# Side-chain replacements in a minibinder against a pyrophosphokinase

The target was 2-amino-4-hydroxy-6-hydroxymethyldihydropteridine pyrophosphokinase from Bacteroidota.

Target sequence: MNQSILVIGGNLGPREQHLQQAVSLIHAEAGPVRKASALYETAAWGKVEQPAYLNQALLIDTVLEAPALLEKLLEIEHRIGRIRREKWGARVIDIDIIFYNDAIIQTPTLKVPHPQMQHRRFVLVPIVEIAPDWVHPLLGRNMVELLEQTSDTLEVRKVQ

Starting binder: MEKEILEKLELFKKGKISLQEFFEFYYKKAAPSMSFRNAKLSFGRFLDKNGVDLEEEIVMNLP

Predicted structure:
Amino acid sequence: MNQSILVIGGNLGPREQHLQQAVSLIHAEAGPVRKASALYETAAWGKVEQPAYLNQALLIDTVLEAPALLEKLLEIEHRIGRIRREKWGARVIDIDIIFYNDAIIQTPTLKVPHPQMQHRRFVLVPIVEIAPDWVHPLLGRNMVELLEQTSDTLEVRKVQ
Amino acid sequence: MEKEILEKLELFKKGKISLQEFFEFYYKKAAPSMSFRNAKLSFGRFLDKNGVDLEEEIVMNLP
């Protein structure tokens, strides 16, 4: 049994409903969701016409190896509502693998830990809620320390 | 379109900055509230609109 931390996010249509659909499908098909953070809203900075993002961190158990987990999560994203009318079409939901056990994976299609996670509050804030003591296997610091040290100032607000 | 982003585009076209360096700038300046993958899709749309035609995999596999 493997442990993985995911961050899921969305800003199109009924955002909360899409996130709940993702949690349900992940639980059923990738492995049990052991912890889920609150929903966190990021400011809609830079584009006034875009709705703000909701993000949520999940701690899951899974029997899937990391490449198979990625494939499953991409399938789930597709089923929830990615409509591919154009090459660069926006996605209804994003599911990112942040950690997979203490593994360091760097292939063209999969980078774990996610290489930008330490630079973004929208990732760090919800992870600190559910896994504050989780140690980054490359950086050697826990999630609380990473949040304290990040230079990102983008406001992230808990929603309920 | 913000003047600073267009200036970085010209530097990228001249080979003065890498694709990854340009994406990191774009993400912080134009798409700071987006998820990782939607920021890459936004970047790809920007590049395409400005005449830079890259394979989807190249952009989506950026760190």

Every structure and binding effect described here was computed, and none was measured.

## Step 1: K28→Y and N38→S

The binder's K28 had no stable contact, while N38, in helix 3, hydrogen-bonded to the target's Y53, D94 and R91 backbone. The modelled interface improved, and both replacements were kept.

Y28 lay against the target's R120, and S38 retained only the bond to D94. An aromatic ring suits arginine's flat, charged end, which may have outweighed the lost bonds.

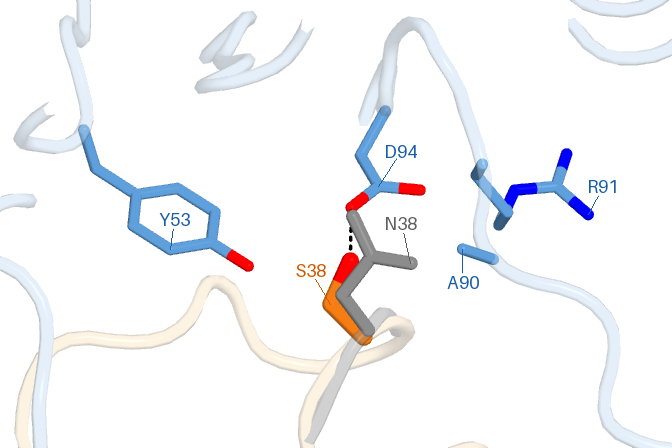
N38→S near the target's Y53, R91 and D94, with the old side chain gray, the new one orange and target residues blue. Here and below, any dashes link polar atoms that lie close in one sampled model; the text counts only contacts that most of the models share.

## Step 2: F36→Y and L41→I

In binder helix 3, F36 nestled among the target's H114, Q116, R120, F122 and V123, and L41 leaned on W88 and R91. The pair was predicted to impair binding and was dropped.

No reliable binding pose emerged. Tyrosine's hydroxyl may have fitted poorly into the partly hydrophobic pocket, though either replacement could have been responsible.

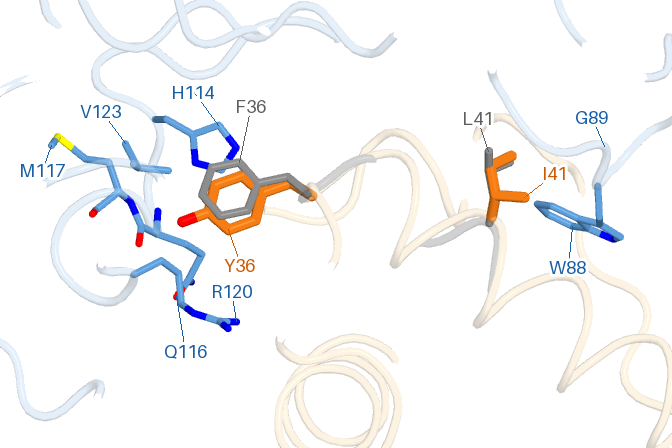
F36→Y and L41→I, with the target's W88, H114, Q116 and R120.

## Step 3: S38→E and L54→H

The binder's S38 hydrogen-bonded to the target's D94, and the backbone of loop residue L54 bonded to the target's K87. This variant came out behind in the prediction and was discarded.

Its position on the target was uncertain. Glutamate would bring a negative charge close to D94, a plausible source of repulsion.

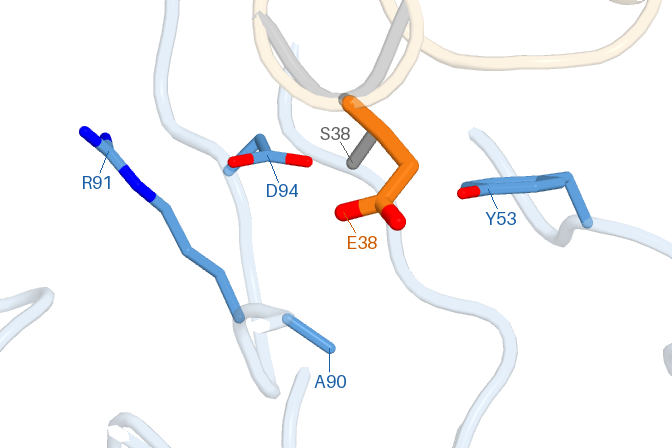
S38→E beside the target's Y53, R91 and D94.

## Step 4: E24→F and M34→Y

E24, in binder helix 2, only grazed the target's Q116, while loop residue M34 rested on the target's Y53. These replacements were predicted to be helpful and were carried forward.

F24 packed against Q116, and Y34 kept the Y53 contact while hydrogen-bonding to the target's Q50. The binder's Y27 also gained a bond to the target's R120. The new rings probably covered more surface.

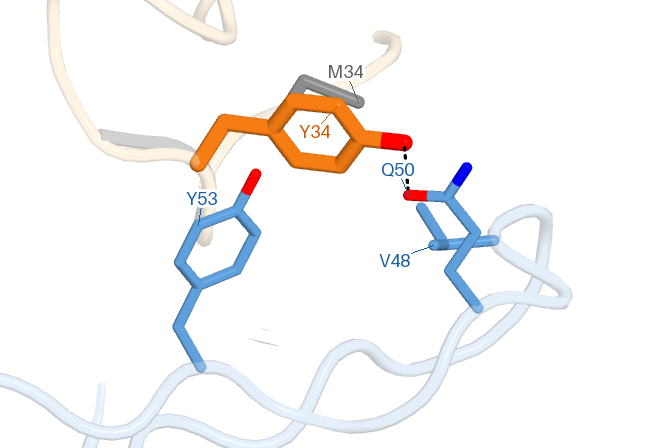
M34→Y with the target's V48, Q50 and Y53.

## Step 5: S33→A and D53→E

In the binder's loops, S33 touched the target's T42, and D53 formed a salt bridge with the target's K87. The modelled interface deteriorated, so neither replacement was retained.

A33 made only glancing contacts, and E53 lost the bridge. Glutamate has the same charge as aspartate, but its extra length may have misplaced that charge.

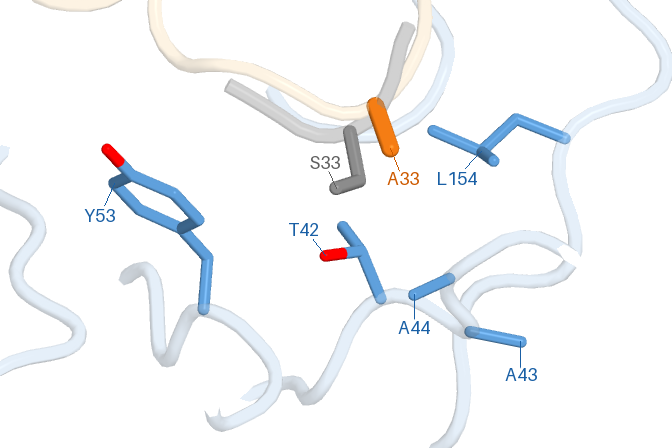
S33→A near the target's T42, A43 and A44.

## Step 6: F36→H and R37→I

The binder's F36 filled the pocket by the target's F122, and R37 formed a salt bridge with the target's E77 and touched D96. The pair was predicted to be very harmful and was set aside.

The model found no convincing pose. Histidine is more polar than phenylalanine, and isoleucine cannot pair with an acid, so both positions may have suffered.

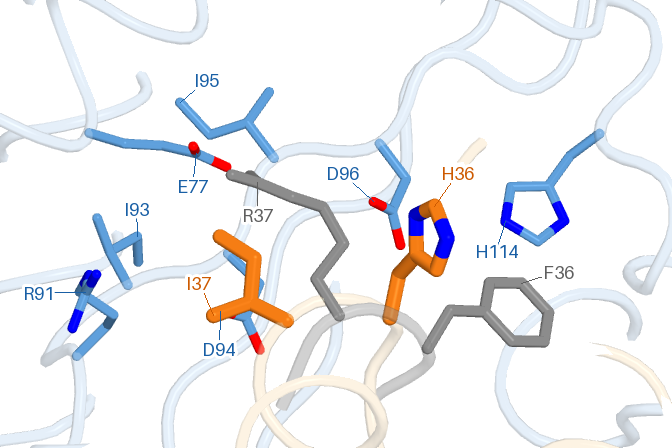
F36→H and R37→I, with the target's E77, D94, D96 and H114.

## Step 7: F24→V and R37→Y

The binder's F24 covered the target's Q116, and R37 paired with the target's E77. The variant fell far behind the best design so far in the prediction and was rejected.

It could not be placed reliably. Valine has less reach than phenylalanine, and tyrosine presumably could not supply the positive charge that suits this acidic patch.

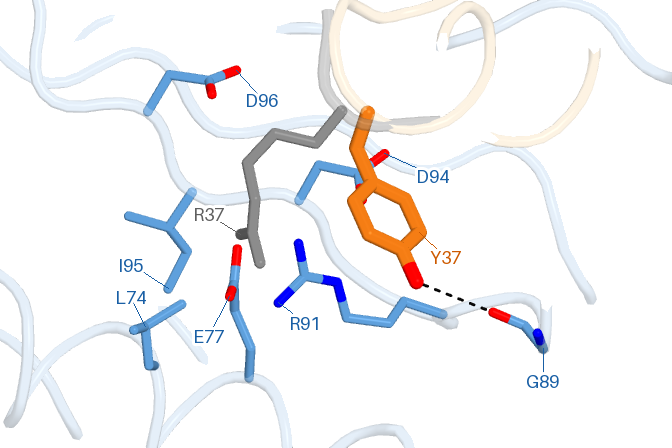
R37→Y among the target's E77, D94 and D96.

## Step 8: S33→L and F36→L

The binder's S33 sat against the target's T42, and F36 reached the target's F122 and V123. Predicted binding was severely impaired, and both replacements were abandoned.

The pose was again uncertain. Leucine may have been too bulky at position 33, too small at position 36, or both.

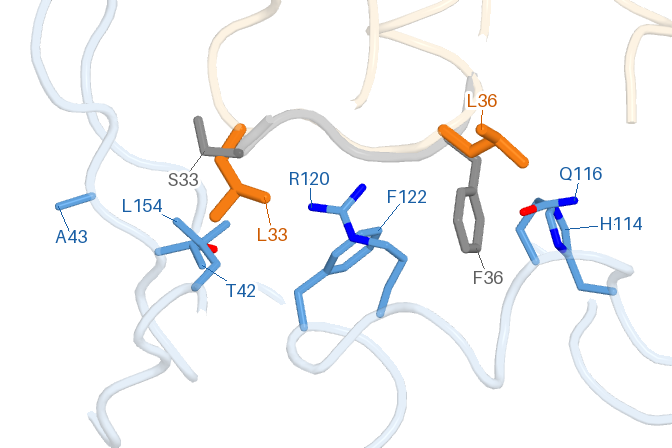
S33→L and F36→L, laid onto the earlier design's pose, with the target's T42, R120 and F122.

## Step 9: R45→K and E56→K

R45, in binder helix 3, packed on the target's W88 and hydrogen-bonded to its backbone. E56, in helix 4, lay against the target's K87 and W88. The pair was predicted to be harmless but no better, and was not adopted.

K45 kept the packing without the bond, while K56 gained a bond to the K87 backbone. The loss and gain may have cancelled.

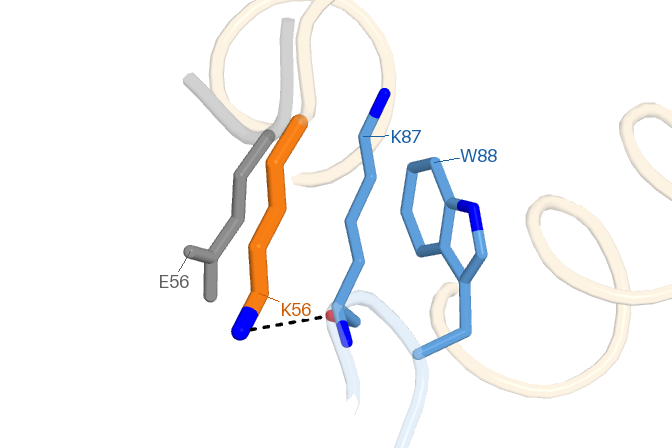
E56→K beside the target's K87 and W88.

## Step 10: F36→Y and R37→I

The binder's F36 still occupied the pocket by the target's F122, with R37 bridging to the target's E77. Replacing both was predicted to harm binding greatly, and the variant was dropped.

No dependable pose resulted. Both replacements had already fared poorly with other partners, suggesting that the original side chains mattered, though neither was tested alone.

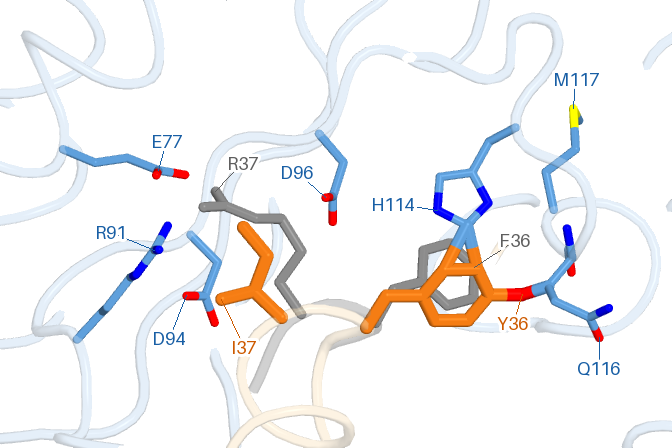
F36→Y and R37→I, with the target's E77, D96, H114 and Q116.

## Step 11: S33→A and E56→R

The binder's S33 touched the target's T42, and E56 rested on the target's K87 and W88. This combination came out ahead in the prediction and became the best design so far.

A33 settled against the target's T42, A43 and A44, with a backbone bond to T42. R56 bonded to the K87 backbone, which glutamate's side chain cannot do, despite approaching the target's positive R91. Since S33→A also featured in step 5, its partner probably shaped each outcome.

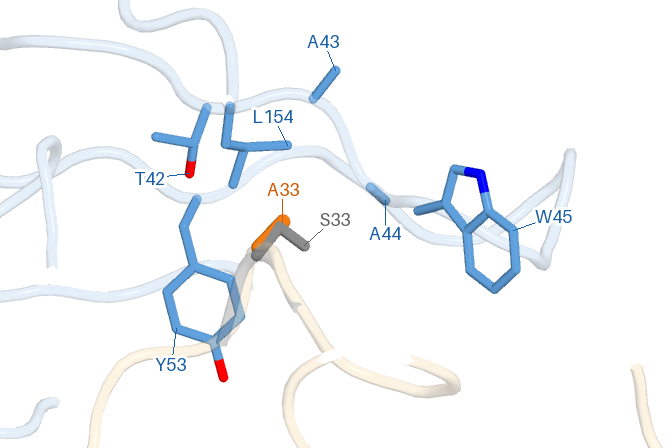
S33→A with the target's T42, A43, A44 and W45.

## Step 12: A31→V and L41→I

Binder loop residue A31 had no lasting target contact, and L41 packed against the target's W88 and R91. The pair was predicted to improve binding and was kept.

V31 stayed off the target and I41 touched the same residues as leucine, so the contacts do not explain the gain. Isoleucine's acceptance here makes F36→Y the likelier problem in step 2.

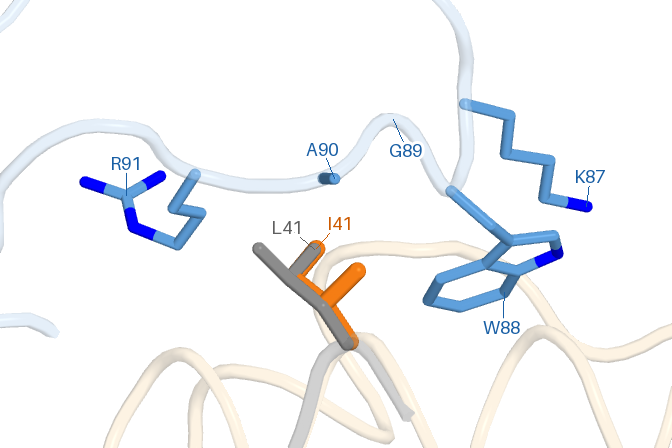
L41→I next to the target's W88 and R91.

## Step 13: P32→E and G44→F

The binder's P32 touched the target's A44 and bonded through its backbone to R120. G44, in binder helix 3, just brushed the target's W88. The prediction put this variant far behind, and it was discarded.

Its placement was unreliable. Losing proline may have loosened the loop, and phenylalanine may have lacked room beside W88.

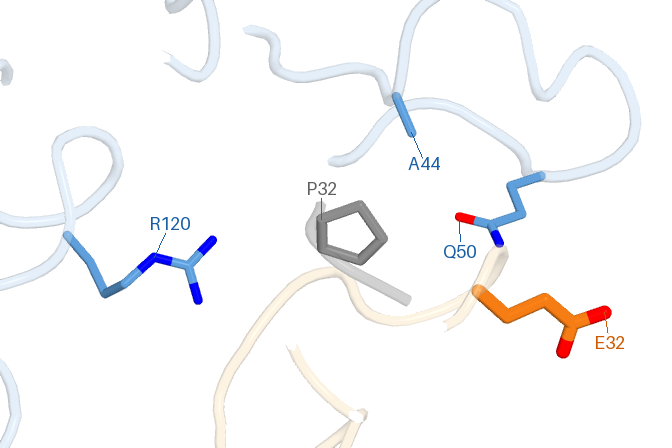
P32→E, laid onto the earlier design's pose, with the target's A44, Q50 and R120.

## Step 14: I41→S and L54→K

The binder's I41 lay on the target's W88 and R91, and L54 made a backbone bond to the target's K87. These replacements were predicted to be strongly harmful and were not kept.

No clear pose formed. Serine offers little hydrophobic surface to W88, and lysine could have been repelled by K87.

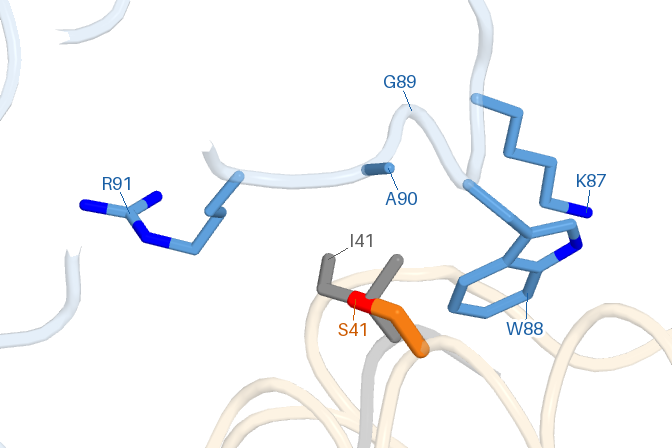
I41→S near the target's W88, A90 and R91.

## Step 15: S38→M and R56→E

The binder's S38 now hydrogen-bonded to the target's Y53 and D94, and R56 to the target's K87 backbone. The modelled interface deteriorated sharply, and the variant was rejected.

M38 traded its hydrogen bonds for packing on the target's Y53 and A90. E56 lost the K87 bond but gained one to the target's W88 backbone, and the binder's P32 and A33 lost contacts. Glutamate had served in earlier designs, so methionine crowding a polar site seems the likelier cause.

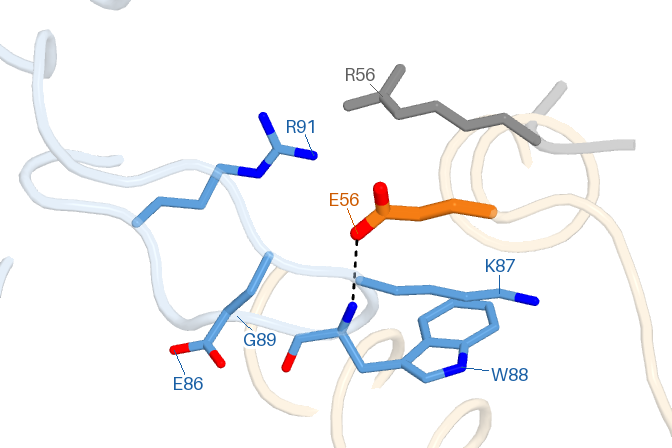
R56→E with the target's K87, W88 and R91.

## Step 16: Y28→R and S35→R

The binder's Y28 packed against the target's R120, while loop residue S35 touched the target's Y53 and hydrogen-bonded to D94. The pair was predicted to impair binding heavily and was dropped.

R28 lost contact with R120. R35 reached toward the target's V7, I8 and G9 and formed salt bridges with D94 and D96, while the binder's A33 lost packing. The bridges may not have repaid the cost of burying a large, charged side chain.

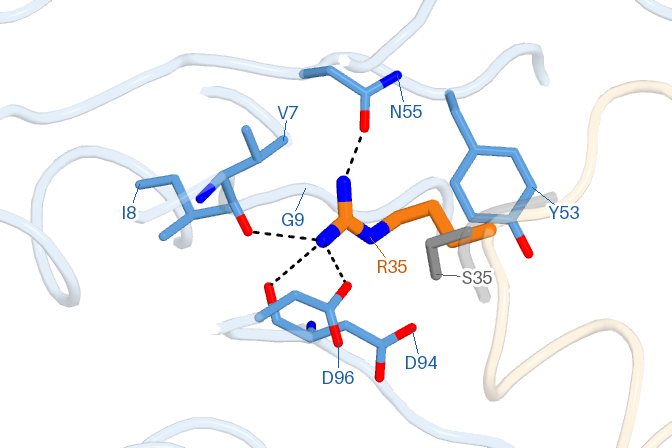
S35→R among the target's V7, Y53, D94 and D96.

## Step 17: Y27→A and R37→F

Y27, in binder helix 2, packed on and hydrogen-bonded to the target's R120. The binder's R37 formed salt bridges with the target's E77 and D96 and bonded to the I95 backbone. The variant came out far behind in the prediction and was set aside.

No trustworthy pose remained, probably because neither new side chain could make those polar interactions.

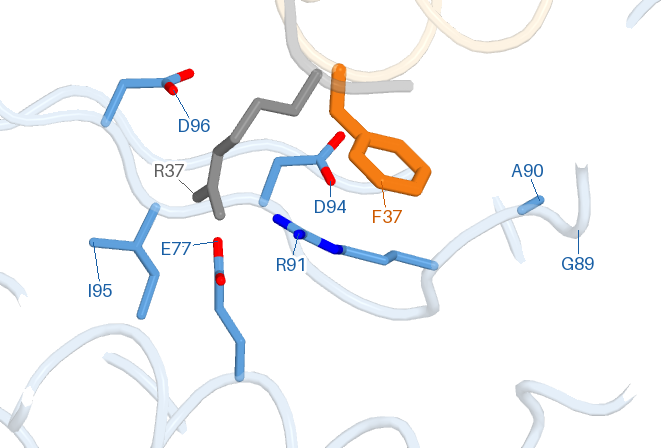
R37→F with the target's E77, I95 and D96.

## Step 18: R45→E and R56→Y

The binder's R45 and R56 both lay against the target's W88 and hydrogen-bonded to the backbone of its loop. Replacing them was predicted to be very harmful, so both arginines stayed.

The model could not settle on a pose. Glutamate cannot donate R45's bond, and a rigid tyrosine may have fitted the loop less well than a flexible side chain.

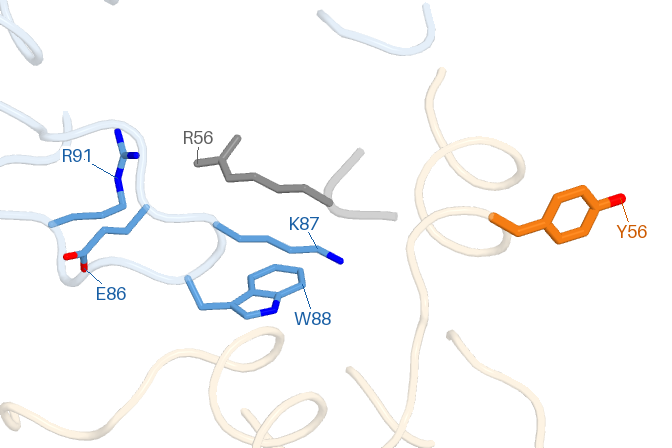
R56→Y, laid onto the earlier design's pose, with the target's K87, W88 and R91.

## Step 19: F36→L and D53→N

The binder's F36 sat among the target's H114, Q116, R120, F122 and V123, and D53 paired with the target's K87. The modelled interface deteriorated greatly, and neither replacement was kept.

L36 touched only H114 and Q116, and the neutral N53 lost the salt bridge. An underfilled pocket and a missing charge could each have contributed.

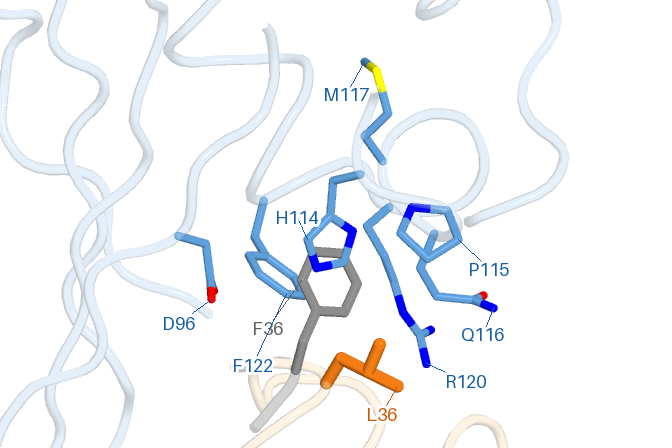
F36→L with the target's H114, Q116, R120 and F122.

## The best design overall

The design from step 12 finished far ahead of the start in the prediction, with a confidently modelled interface. It carried E24→F, K28→Y, A31→V, S33→A, M34→Y, N38→S, L41→I and E56→R.

Final binder: MEKEILEKLELFKKGKISLQEFFFFYYYKAVPAYSFRSAKISFGRFLDKNGVDLEREIVMNLP

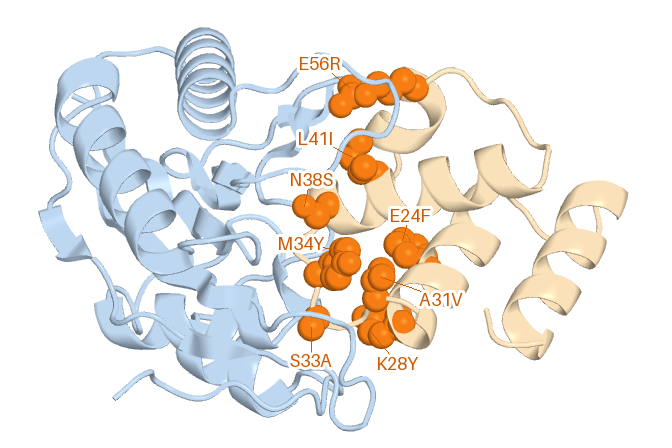
The final complex, with the target pale blue, the binder pale orange and side chains that differ from the start as orange spheres.

## What this target wants from a binder

Replacements always came in pairs, so single-position preferences are inferences. At the centre, the predictions favor phenylalanine at binder position 36, filling the pocket by the target's F122, and arginine at 37, facing the target's E77 and D96. Every variant that replaced either fell behind.

Nearby, they favor small hydrogen-bonding residues at binder positions 35 and 38 beside the target's D94, with proline at 32 and a small residue at 33. Aromatic rings suit binder positions 24, 27, 28 and 34, against the target's Q116, R120 and Y53.

Along the target's K87 and W88 loop, the predictions favor a branched hydrophobic residue at binder position 41, aspartate at 53, and long, positive side chains at 45 and 56. They argue against bulk at 33, 35, 38 or 44, and against removing the charge at 37 or 53.